User: What chemical problem does a binder face on this transporter substrate-binding domain-containing protein from Pseudomonadaceae?

Target: MLCLSTATAQAAPASPELVVGYYDFPPEIYTDAEGFVHGPVIDLTRQVLKEAGYRAVYRQLASARLYRDLIEGNIDLWVGAAGKPGLVEHTLESRNILGQTRINLYFRPDTRPPRIPEDLVGKELIVLGGYSYSQDLAALFDNADMALQLRRTGTHESALQMLMHRRADYVLGYQSPMQEAVRKAGMDMLPHLALQDVPIRFIISRRSHDSLGLRDALDRAYERLSQDNQDIRLPLPSARAAWPLP

Starting binder, a 66-residue minibinder: MLTKREKFVEDAIEYLLEQVEKYGENIWFSKRKIKDFLDNVEYYAGNNEKLQKQLEEIRKKIDKLS

Backbone model:
Amino acid sequence: MLCLSTATAQAAPASPELVVGYYDFPPEIYTDAEGFVHGPVIDLTRQVLKEAGYRAVYRQLASARLYRDLIEGNIDLWVGAAGKPGLVEHTLESRNILGQTRINLYFRPDTRPPRIPEDLVGKELIVLGGYSYSQDLAALFDNADMALQLRRTGTHESALQMLMHRRADYVLGYQSPMQEAVRKAGMDMLPHLALQDVPIRFIISRRSHDSLGLRDALDRAYERLSQDNQDIRLPLPSARAAWPLP
Amino acid sequence: MLTKREKFVEDAIEYLLEQVEKYGENIWFSKRKIKDFLDNVEYYAGNNEKLQKQLEEIRKKIDKLS
Repeated sequence: MLCLSTATAQAAPASPELVVGYYDFPPEIYTDAEGFVHGPVIDLTRQVLKEAGYRAVYRQLASARLYRDLIEGNIDLWVGAAGKPGLVEHTLESRNILGQTRINLYFRPDTRPPRIPEDLVGKELIVLGGYSYSQDLAALFDNADMALQLRRTGTHESALQMLMHRRADYVLGYQSPMQEAVRKAGMDMLPHLALQDVPIRFIISRRSHDSLGLRDALDRAYERLSQDNQDIRLPLPSARAAWPLP
Repeated sequence: MLTKREKFVEDAIEYLLEQVEKYGENIWFSKRKIKDFLDNVEYYAGNNEKLQKQLEEIRKKIDKLS
């Protein structure tokens, strides 16, 4: 006797789908000419989402738009720098640290190393437009006694060109994309001071469906992958490893 | 005669010694961050043995920081 299944049971729904927002941050995250996203951060994200039983669509956004869409629940997830001012009240962060990113103060080789904060007073500082920086850096920017002149640019490549053409005193830049910009320009390593290491986490909109359950699922999936002795953690930044002695 | 790179290294040595002396006084400085800058400066010192010896002495001072 043939048992008839209801049509509603035969085509199990696809795994739950998340909207993952990102902005380009080469070489860690980048979009190819066909519009597909790549890079070590995305590779890790795909592995963890698959282990947790989720599918993803990836939405490329400018950084300021990504932050707003995360707050408003228009994206579910971003994998990026933790502790951004203005996001804390609207997001959950994974308990696991996926890696680190580094923020450096870059200067030309003819510049004396600056004492921070006092030698920055009255100086021109290039920052990446639309990025939200840590509370300590934001407080430095907002301190009227510093008299900082902030110059915003869209890319680390542009920031590098402005610095080398003496259109500012310093660049506040992320290590990986600055190294990429310097390498692509065929230049030597720039002198720099490490200001902050910032943990990279899963950052989940509180407006996502079952946001607490999502965070817990991602944390458990990450922990399972790590327990299988896979080295899935993103590498720590190192100036020495990237720039051997001449 | 000092090259531009060697002048940077001498200025950076002065800076590093100050960071060691004032260690713990500033939220922007930690032992690891001071070591990271020392590594950056060693790149610029290249094969200059006098400057590399000075940098090695500074590394010993940094290693003693709590």

Expert: It has to cover a mixed surface. The target offers nonpolar side chains such as F107, P113, I116 and L193, exposed backbone along a loop and a strand, and charged residues including R102, R112, R115, D188 and R240. Burying nonpolar surface is generally favorable, but polar groups that lose their water need new partners. The structures and binding effects here may be plausible, but all are computed and none is measured.

User: Take each step against the running best, with all mutations in the binder. After G46F, is it predicted to attach better?

Expert: No, far less well. G46 lies in a binder loop and has no lasting target contact, yet the variant cannot be placed reliably on the target. The loop may need glycine's backbone freedom, or lack room for a ring.

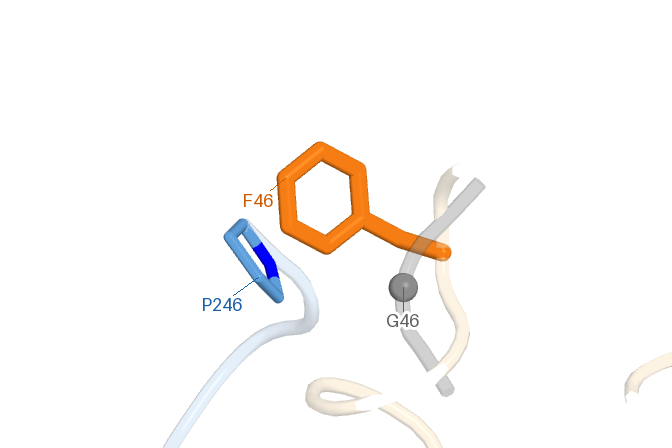
G46F overlaid on the earlier pose near target P246, with the old residue gray, the new one orange and the target's residues blue. Only one of the repeated predictions is pictured each time, with dashes for its possible hydrogen bonds; the description keeps to bonds found in a majority of the models.

User: If E18D is made, does predicted binding suffer?

Expert: No, it improves, and this becomes the running best. In the binder's first helix, E18 packs and forms a salt bridge with target R115, whereas the shorter aspartate only grazes it. Binder N40 also shifts its hydrogen bond from the backbone of target H192 to the side chain and gains packing on M189. These contacts do not clearly explain the gain.

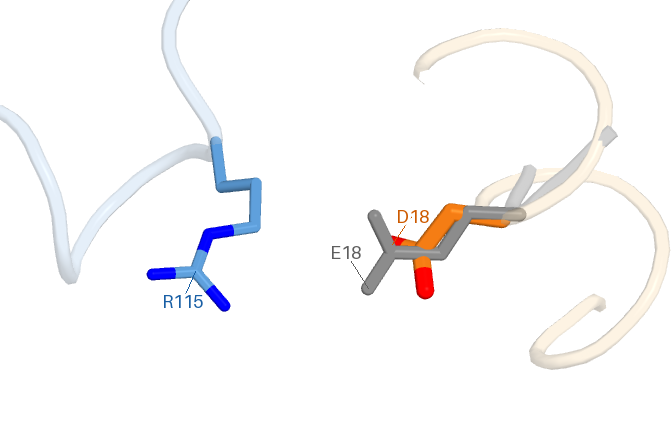
E18D beside target R115.

User: Is D36N/D39E expected to be harmful or helpful?

Expert: Helpful, so both are carried forward. In the binder's second helix, position 36 trades a salt bridge with target R102 for a hydrogen bond, and position 39 loses a backbone hydrogen bond to target R240. Meanwhile binder F37 gains packing on target F107 and binder N40 regains the H192 backbone, though binder F8 loses some packing. The helix may sit better, but neither mutation can be credited alone.

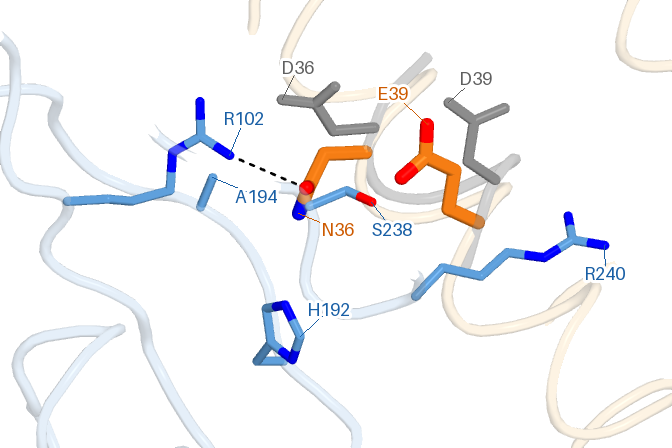
D36N/D39E with target R102, H192, A194, S238 and R240.

User: Estimate whether W28F/Y44F improves, impairs or maintains binding.

Expert: It likely impairs it. Binder W28, in a loop, covers target I116, L137 and L140, and the smaller phenylalanine misses L137. At the end of the second helix, F44 still packs on target P191 but lacks the hydroxyl that bonds to the M189 backbone. Either loss could matter.

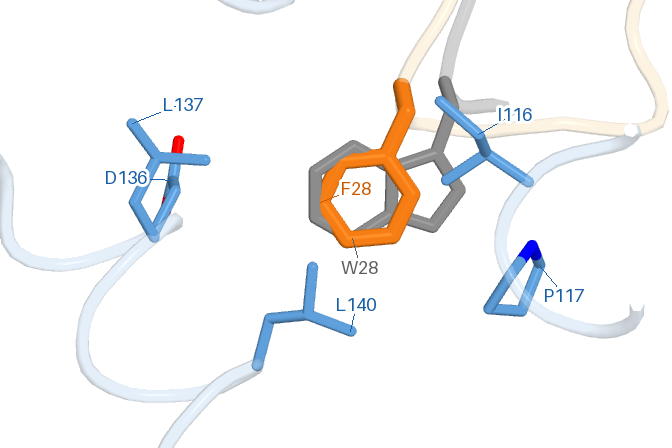
W28F among target I116, P117, D136, L137 and L140.

User: Does the model have the binder attaching better after F29Y/F37Y?

Expert: No, much less well. Binder loop residue 29 goes from packing on target I116 to hydrogen bonding with its backbone. Residue 37, in the second helix, keeps target P113 and L193 but exchanges F107 for H192, and binder W28 loses target L140. Hydroxyls may fit poorly in this nonpolar patch, though their separate effects are unknown.

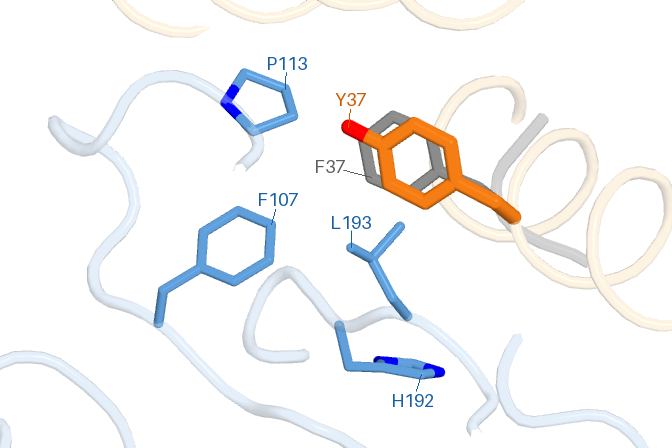
F37Y with target F107, P113, H192 and L193.

User: Would K33S cost any predicted binding?

Expert: No, it holds steady, and the running best is unchanged. From the second helix, K33 packs on target A194 and L195 and bonds to the L195 backbone. Serine keeps only A194, while binder W28 picks up target Q196. The long lysine appears dispensable.

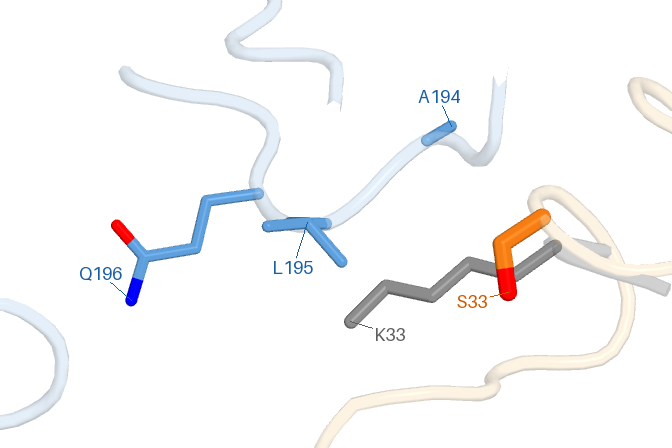
K33S beside target A194, L195 and Q196.

User: Is A12P/N26V/E42I harmful or helpful to the modelled complex?

Expert: Very harmful, with no dependable placement emerging. Binder A12 only brushes target P113, but proline could disrupt the first helix. Valine cannot reproduce the side-chain hydrogen bonding of N26, which meets the target's I116 backbone, and isoleucine cannot replace the salt bridge from E42 to target R240. Any of these could contribute.

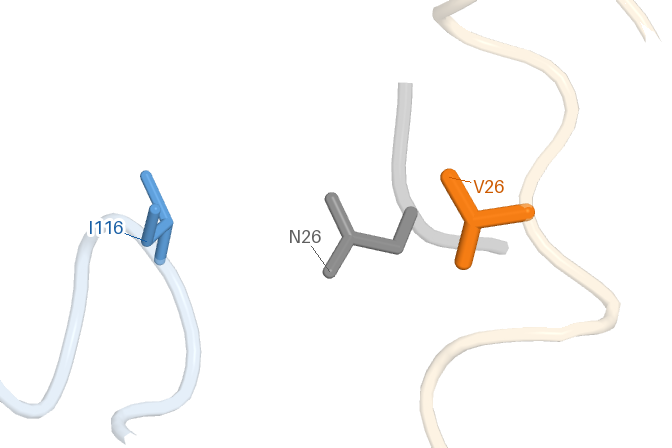
N26V overlaid on the earlier pose beside target I116.

User: What is your estimate for Y15F/N36E?

Expert: It likely impairs binding. In the first helix, F15 keeps the tyrosine's packing on target P113, P114, R115 and L193 but loses its hydrogen bond to the P114 backbone. E36 turns the hydrogen bond with target R102 into a salt bridge. That charge pair brings no net benefit here, though either mutation could cause the decline.

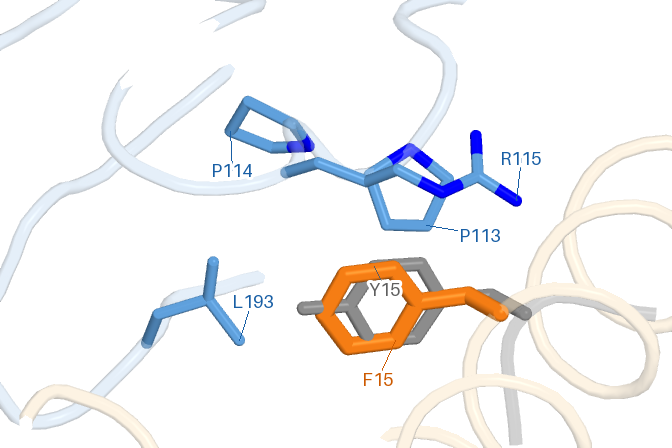
Y15F against target P113, P114, R115 and L193.

User: After Y15F/F29M, is attachment predicted to be better?

Expert: No, it is far poorer, and the binder's position becomes uncertain. Residue 15 again loses its hydroxyl, and the ring that packs on target I116 becomes a flexible chain. Since F15 still docks in the previous step, suspicion falls on F29M.

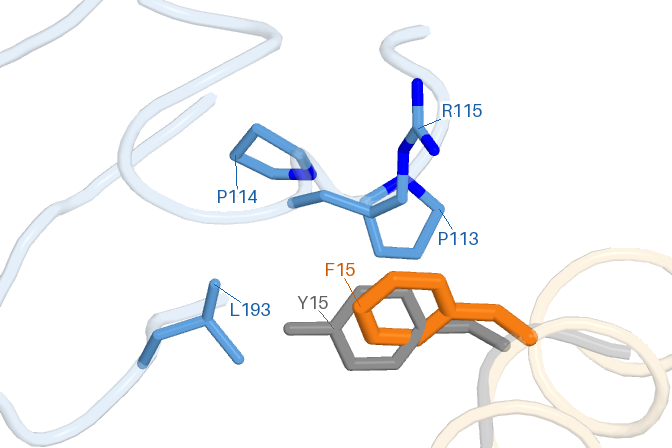
Y15F overlaid on the earlier pose with target P113, P114, R115 and L193.

User: If only F29M is made, would computed binding suffer?

Expert: Yes, severely. This mutation alone leaves the binder without a credible pose. Methionine is nonpolar too, so the inference is that the rigid ring's shape matters, either against target I116 or in supporting the binder's own loop.

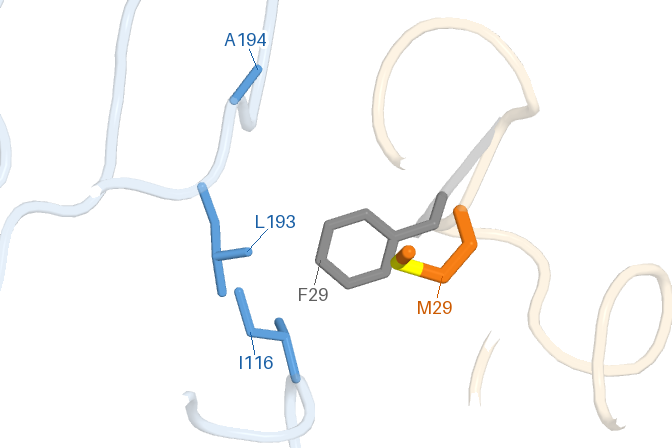
F29M overlaid on the earlier pose near target I116, L193 and A194.

User: Is K33Y/Y43E predicted to help or harm?

Expert: It harms greatly, and the binder docks differently. Residue 33 leaves target A194 and L195 for I116 and L193. Binder Y43, in the second helix, hydrogen bonds to target D188 and packs on M189 and W243, whereas glutamate pairs with R240 instead. Added bulk at 33 or the missing ring at 43 could drive the rearrangement.

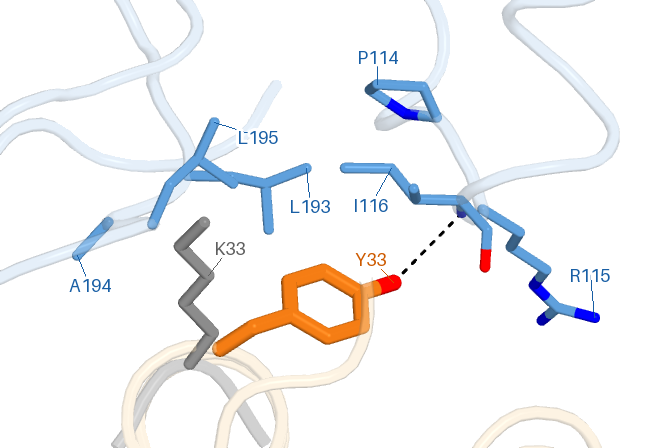
K33Y with the old binder overlaid on the new pose, near target I116, L193, A194 and L195.

User: Estimate the effect of D18E on binding.

Expert: It likely maintains it, and D18 stays. Glutamate restores packing on target R115, which aspartate scarcely reaches, to no clear advantage. The earlier gain from E18D therefore seems to depend on the surrounding design.

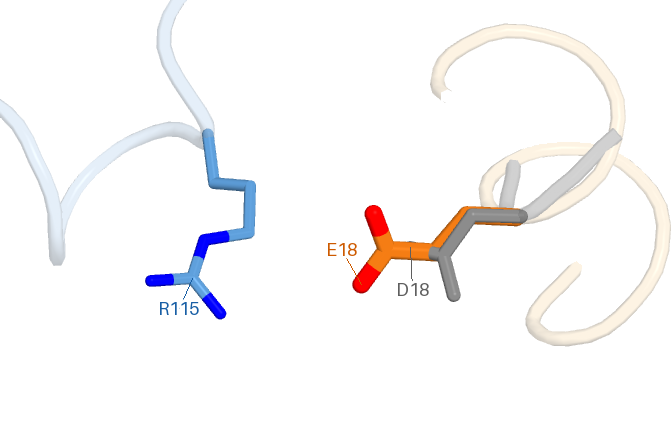
D18E beside target R115.

User: Is the binder expected to attach better with Y15Q/F29I?

Expert: No, far less well, and no trustworthy pose is found. The mutations remove the rings that lie on the target's P113 to I116 stretch. Branched isoleucine may be another poor substitute for F29, but the change at 15 prevents a separate verdict.

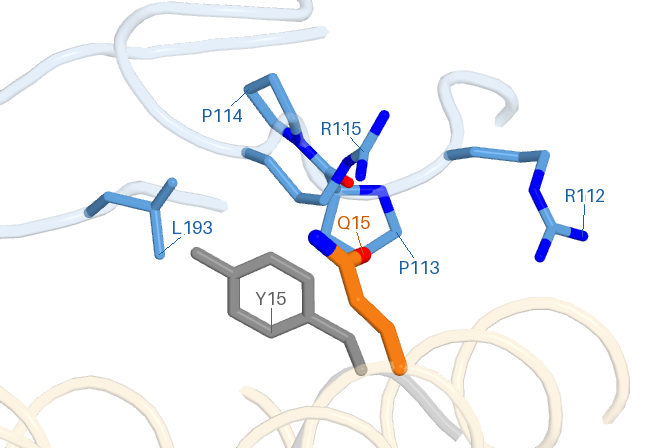
Y15Q overlaid on the earlier pose with target R112, P113, P114, R115 and L193.

User: Would predicted binding suffer with K33S/N40Q/K64A?

Expert: No, it improves, and all three enter the running best. S33 again keeps only target A194. Q40, in the second helix, retains the asparagine's packing on target M189 and its hydrogen bonds to the H192 backbone and side chain. Position 64, in the third helix, has no steady target contact before or after.

Elsewhere, binder F8 regains target F107 and P113, and binder F29 reaches L195. This added packing may outweigh the loss of binder D11's salt bridge to target R112 and binder Y15's bond to P114. K33S is neutral alone, which points toward the other mutations or the combination.

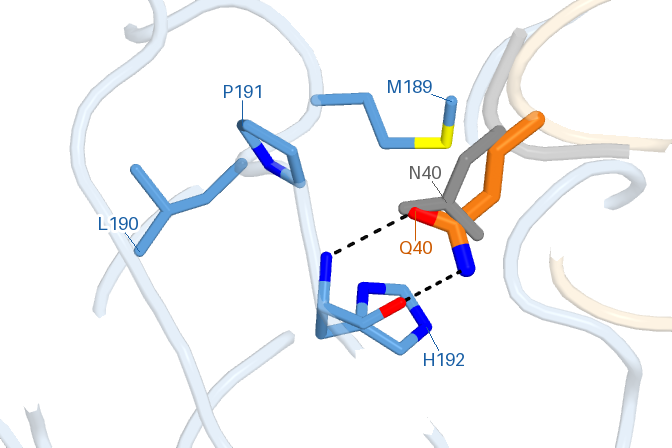
N40Q with target M189, L190, P191 and H192.

User: Is F8S/F37Q harmful or helpful in the prediction?

Expert: Strongly harmful, with no convincing complex. Binder F8 and F37 converge from the first and second helices on target F107 and P113, with F8 also covering P191 and F37 covering L193. Smaller polar side chains probably leave that patch poorly covered.

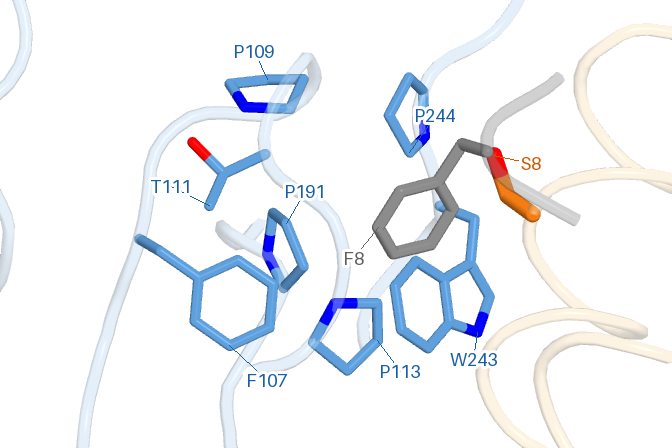
F8S near target F107, P109, P113 and P191.

User: Estimate whether A12R/N36L/E39H improves, impairs or maintains binding.

Expert: It likely impairs it badly, leaving the pose unresolved. The original residues touch the target only lightly: A12 at P113, N36 around R102 and H192, and E39 at S238 and R240. Those contacts explain little, though arginine may crowd a spot suited to alanine.

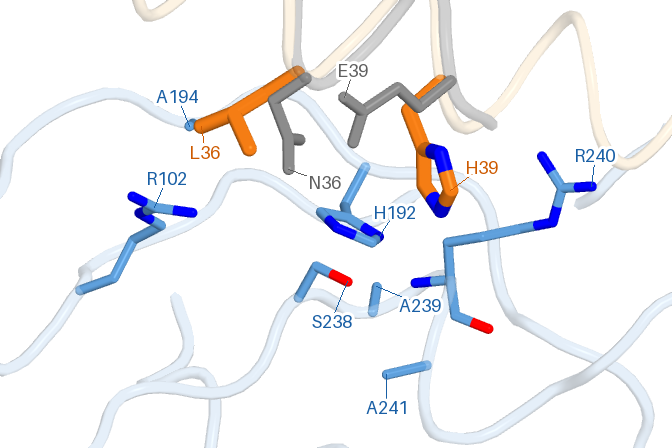
N36L/E39H overlaid on the earlier pose near target R102, H192, S238 and R240.

User: After D18T, does the modelled binder attach better?

Expert: No, about as before, so D18 is kept. In the running best it now forms a salt bridge with target R115, which threonine hardly touches. Binder Y15 regains its bond to the target's P114 backbone, while binder F29 loses L195. The charge at 18 appears optional.

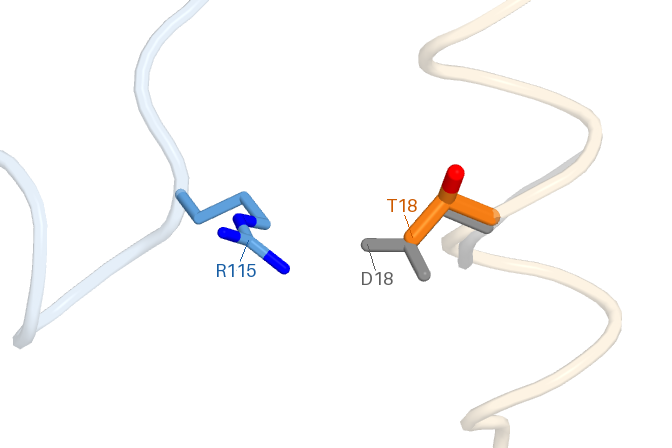
D18T beside target R115.

User: If Y15M/N26L/N36E is made, is binding expected to suffer?

Expert: Yes, it suffers. M15 still packs along the target's P113 to R115 loop and on L193. L26 replaces a hydrogen bond to the target's I116 backbone with packing on I116 and P117, and E36 forms a salt bridge with target R102. Binder F29 also loses target I116 and L195. The loop may be less well anchored, but no single cause is isolated.

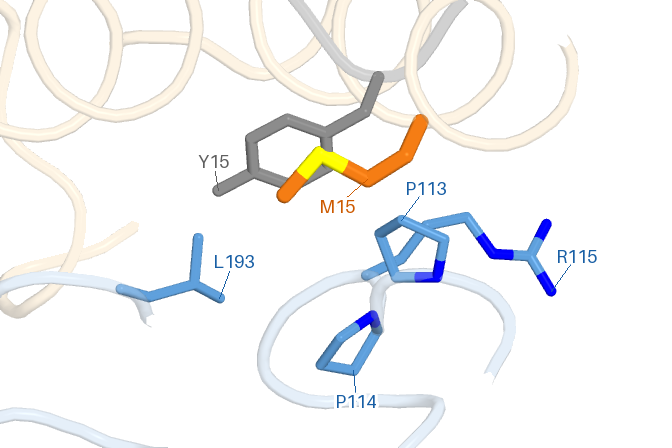
Y15M against target P113, P114, R115 and L193.

User: Which design is best overall?

Expert: The one carrying E18D/K33S/D36N/D39E/N40Q/K64A. It is predicted to bind far better than the start, with a confidently modelled interface.

Final binder: MLTKREKFVEDAIEYLLDQVEKYGENIWFSKRSIKNFLEQVEYYAGNNEKLQKQLEEIRKKIDALS

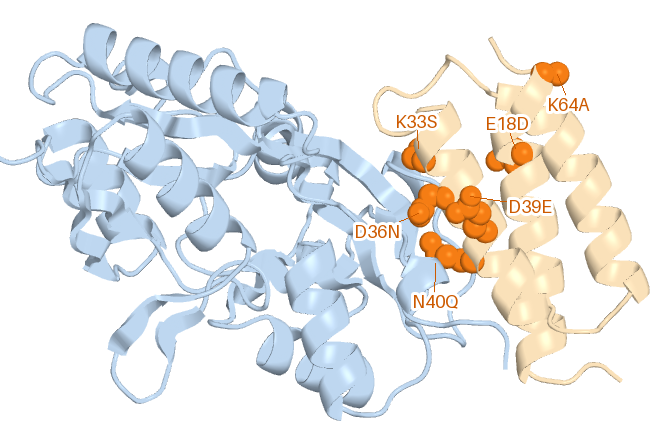
The whole final complex, with the target pale blue, the binder pale orange and side chains that differ from the start as orange spheres.

User: What does this target want from a binder?

Expert: The predictions favor an aromatic framework: binder F8 and F37 over target F107 and P113, Y15 along the proline-rich loop, W28 against I116, L137 and L140, and F29 on I116, L193 and L195. Of these, only F29 has the support of a single mutation.

They also favor neutral polar anchors, with binder N26 on the target's I116 backbone, Q40 on H192, Y43 on D188 and Y44 on the M189 backbone. Serine suffices at binder position 33, and position 18 accepts aspartate, glutamate or threonine.

The predictions argue against replacing F29 or G46 and, less directly, against bulk or proline at 12 and added hydroxyls in the nonpolar patch. Salt bridges to the target's arginines are a poor guide, since every predicted improvement gives one up.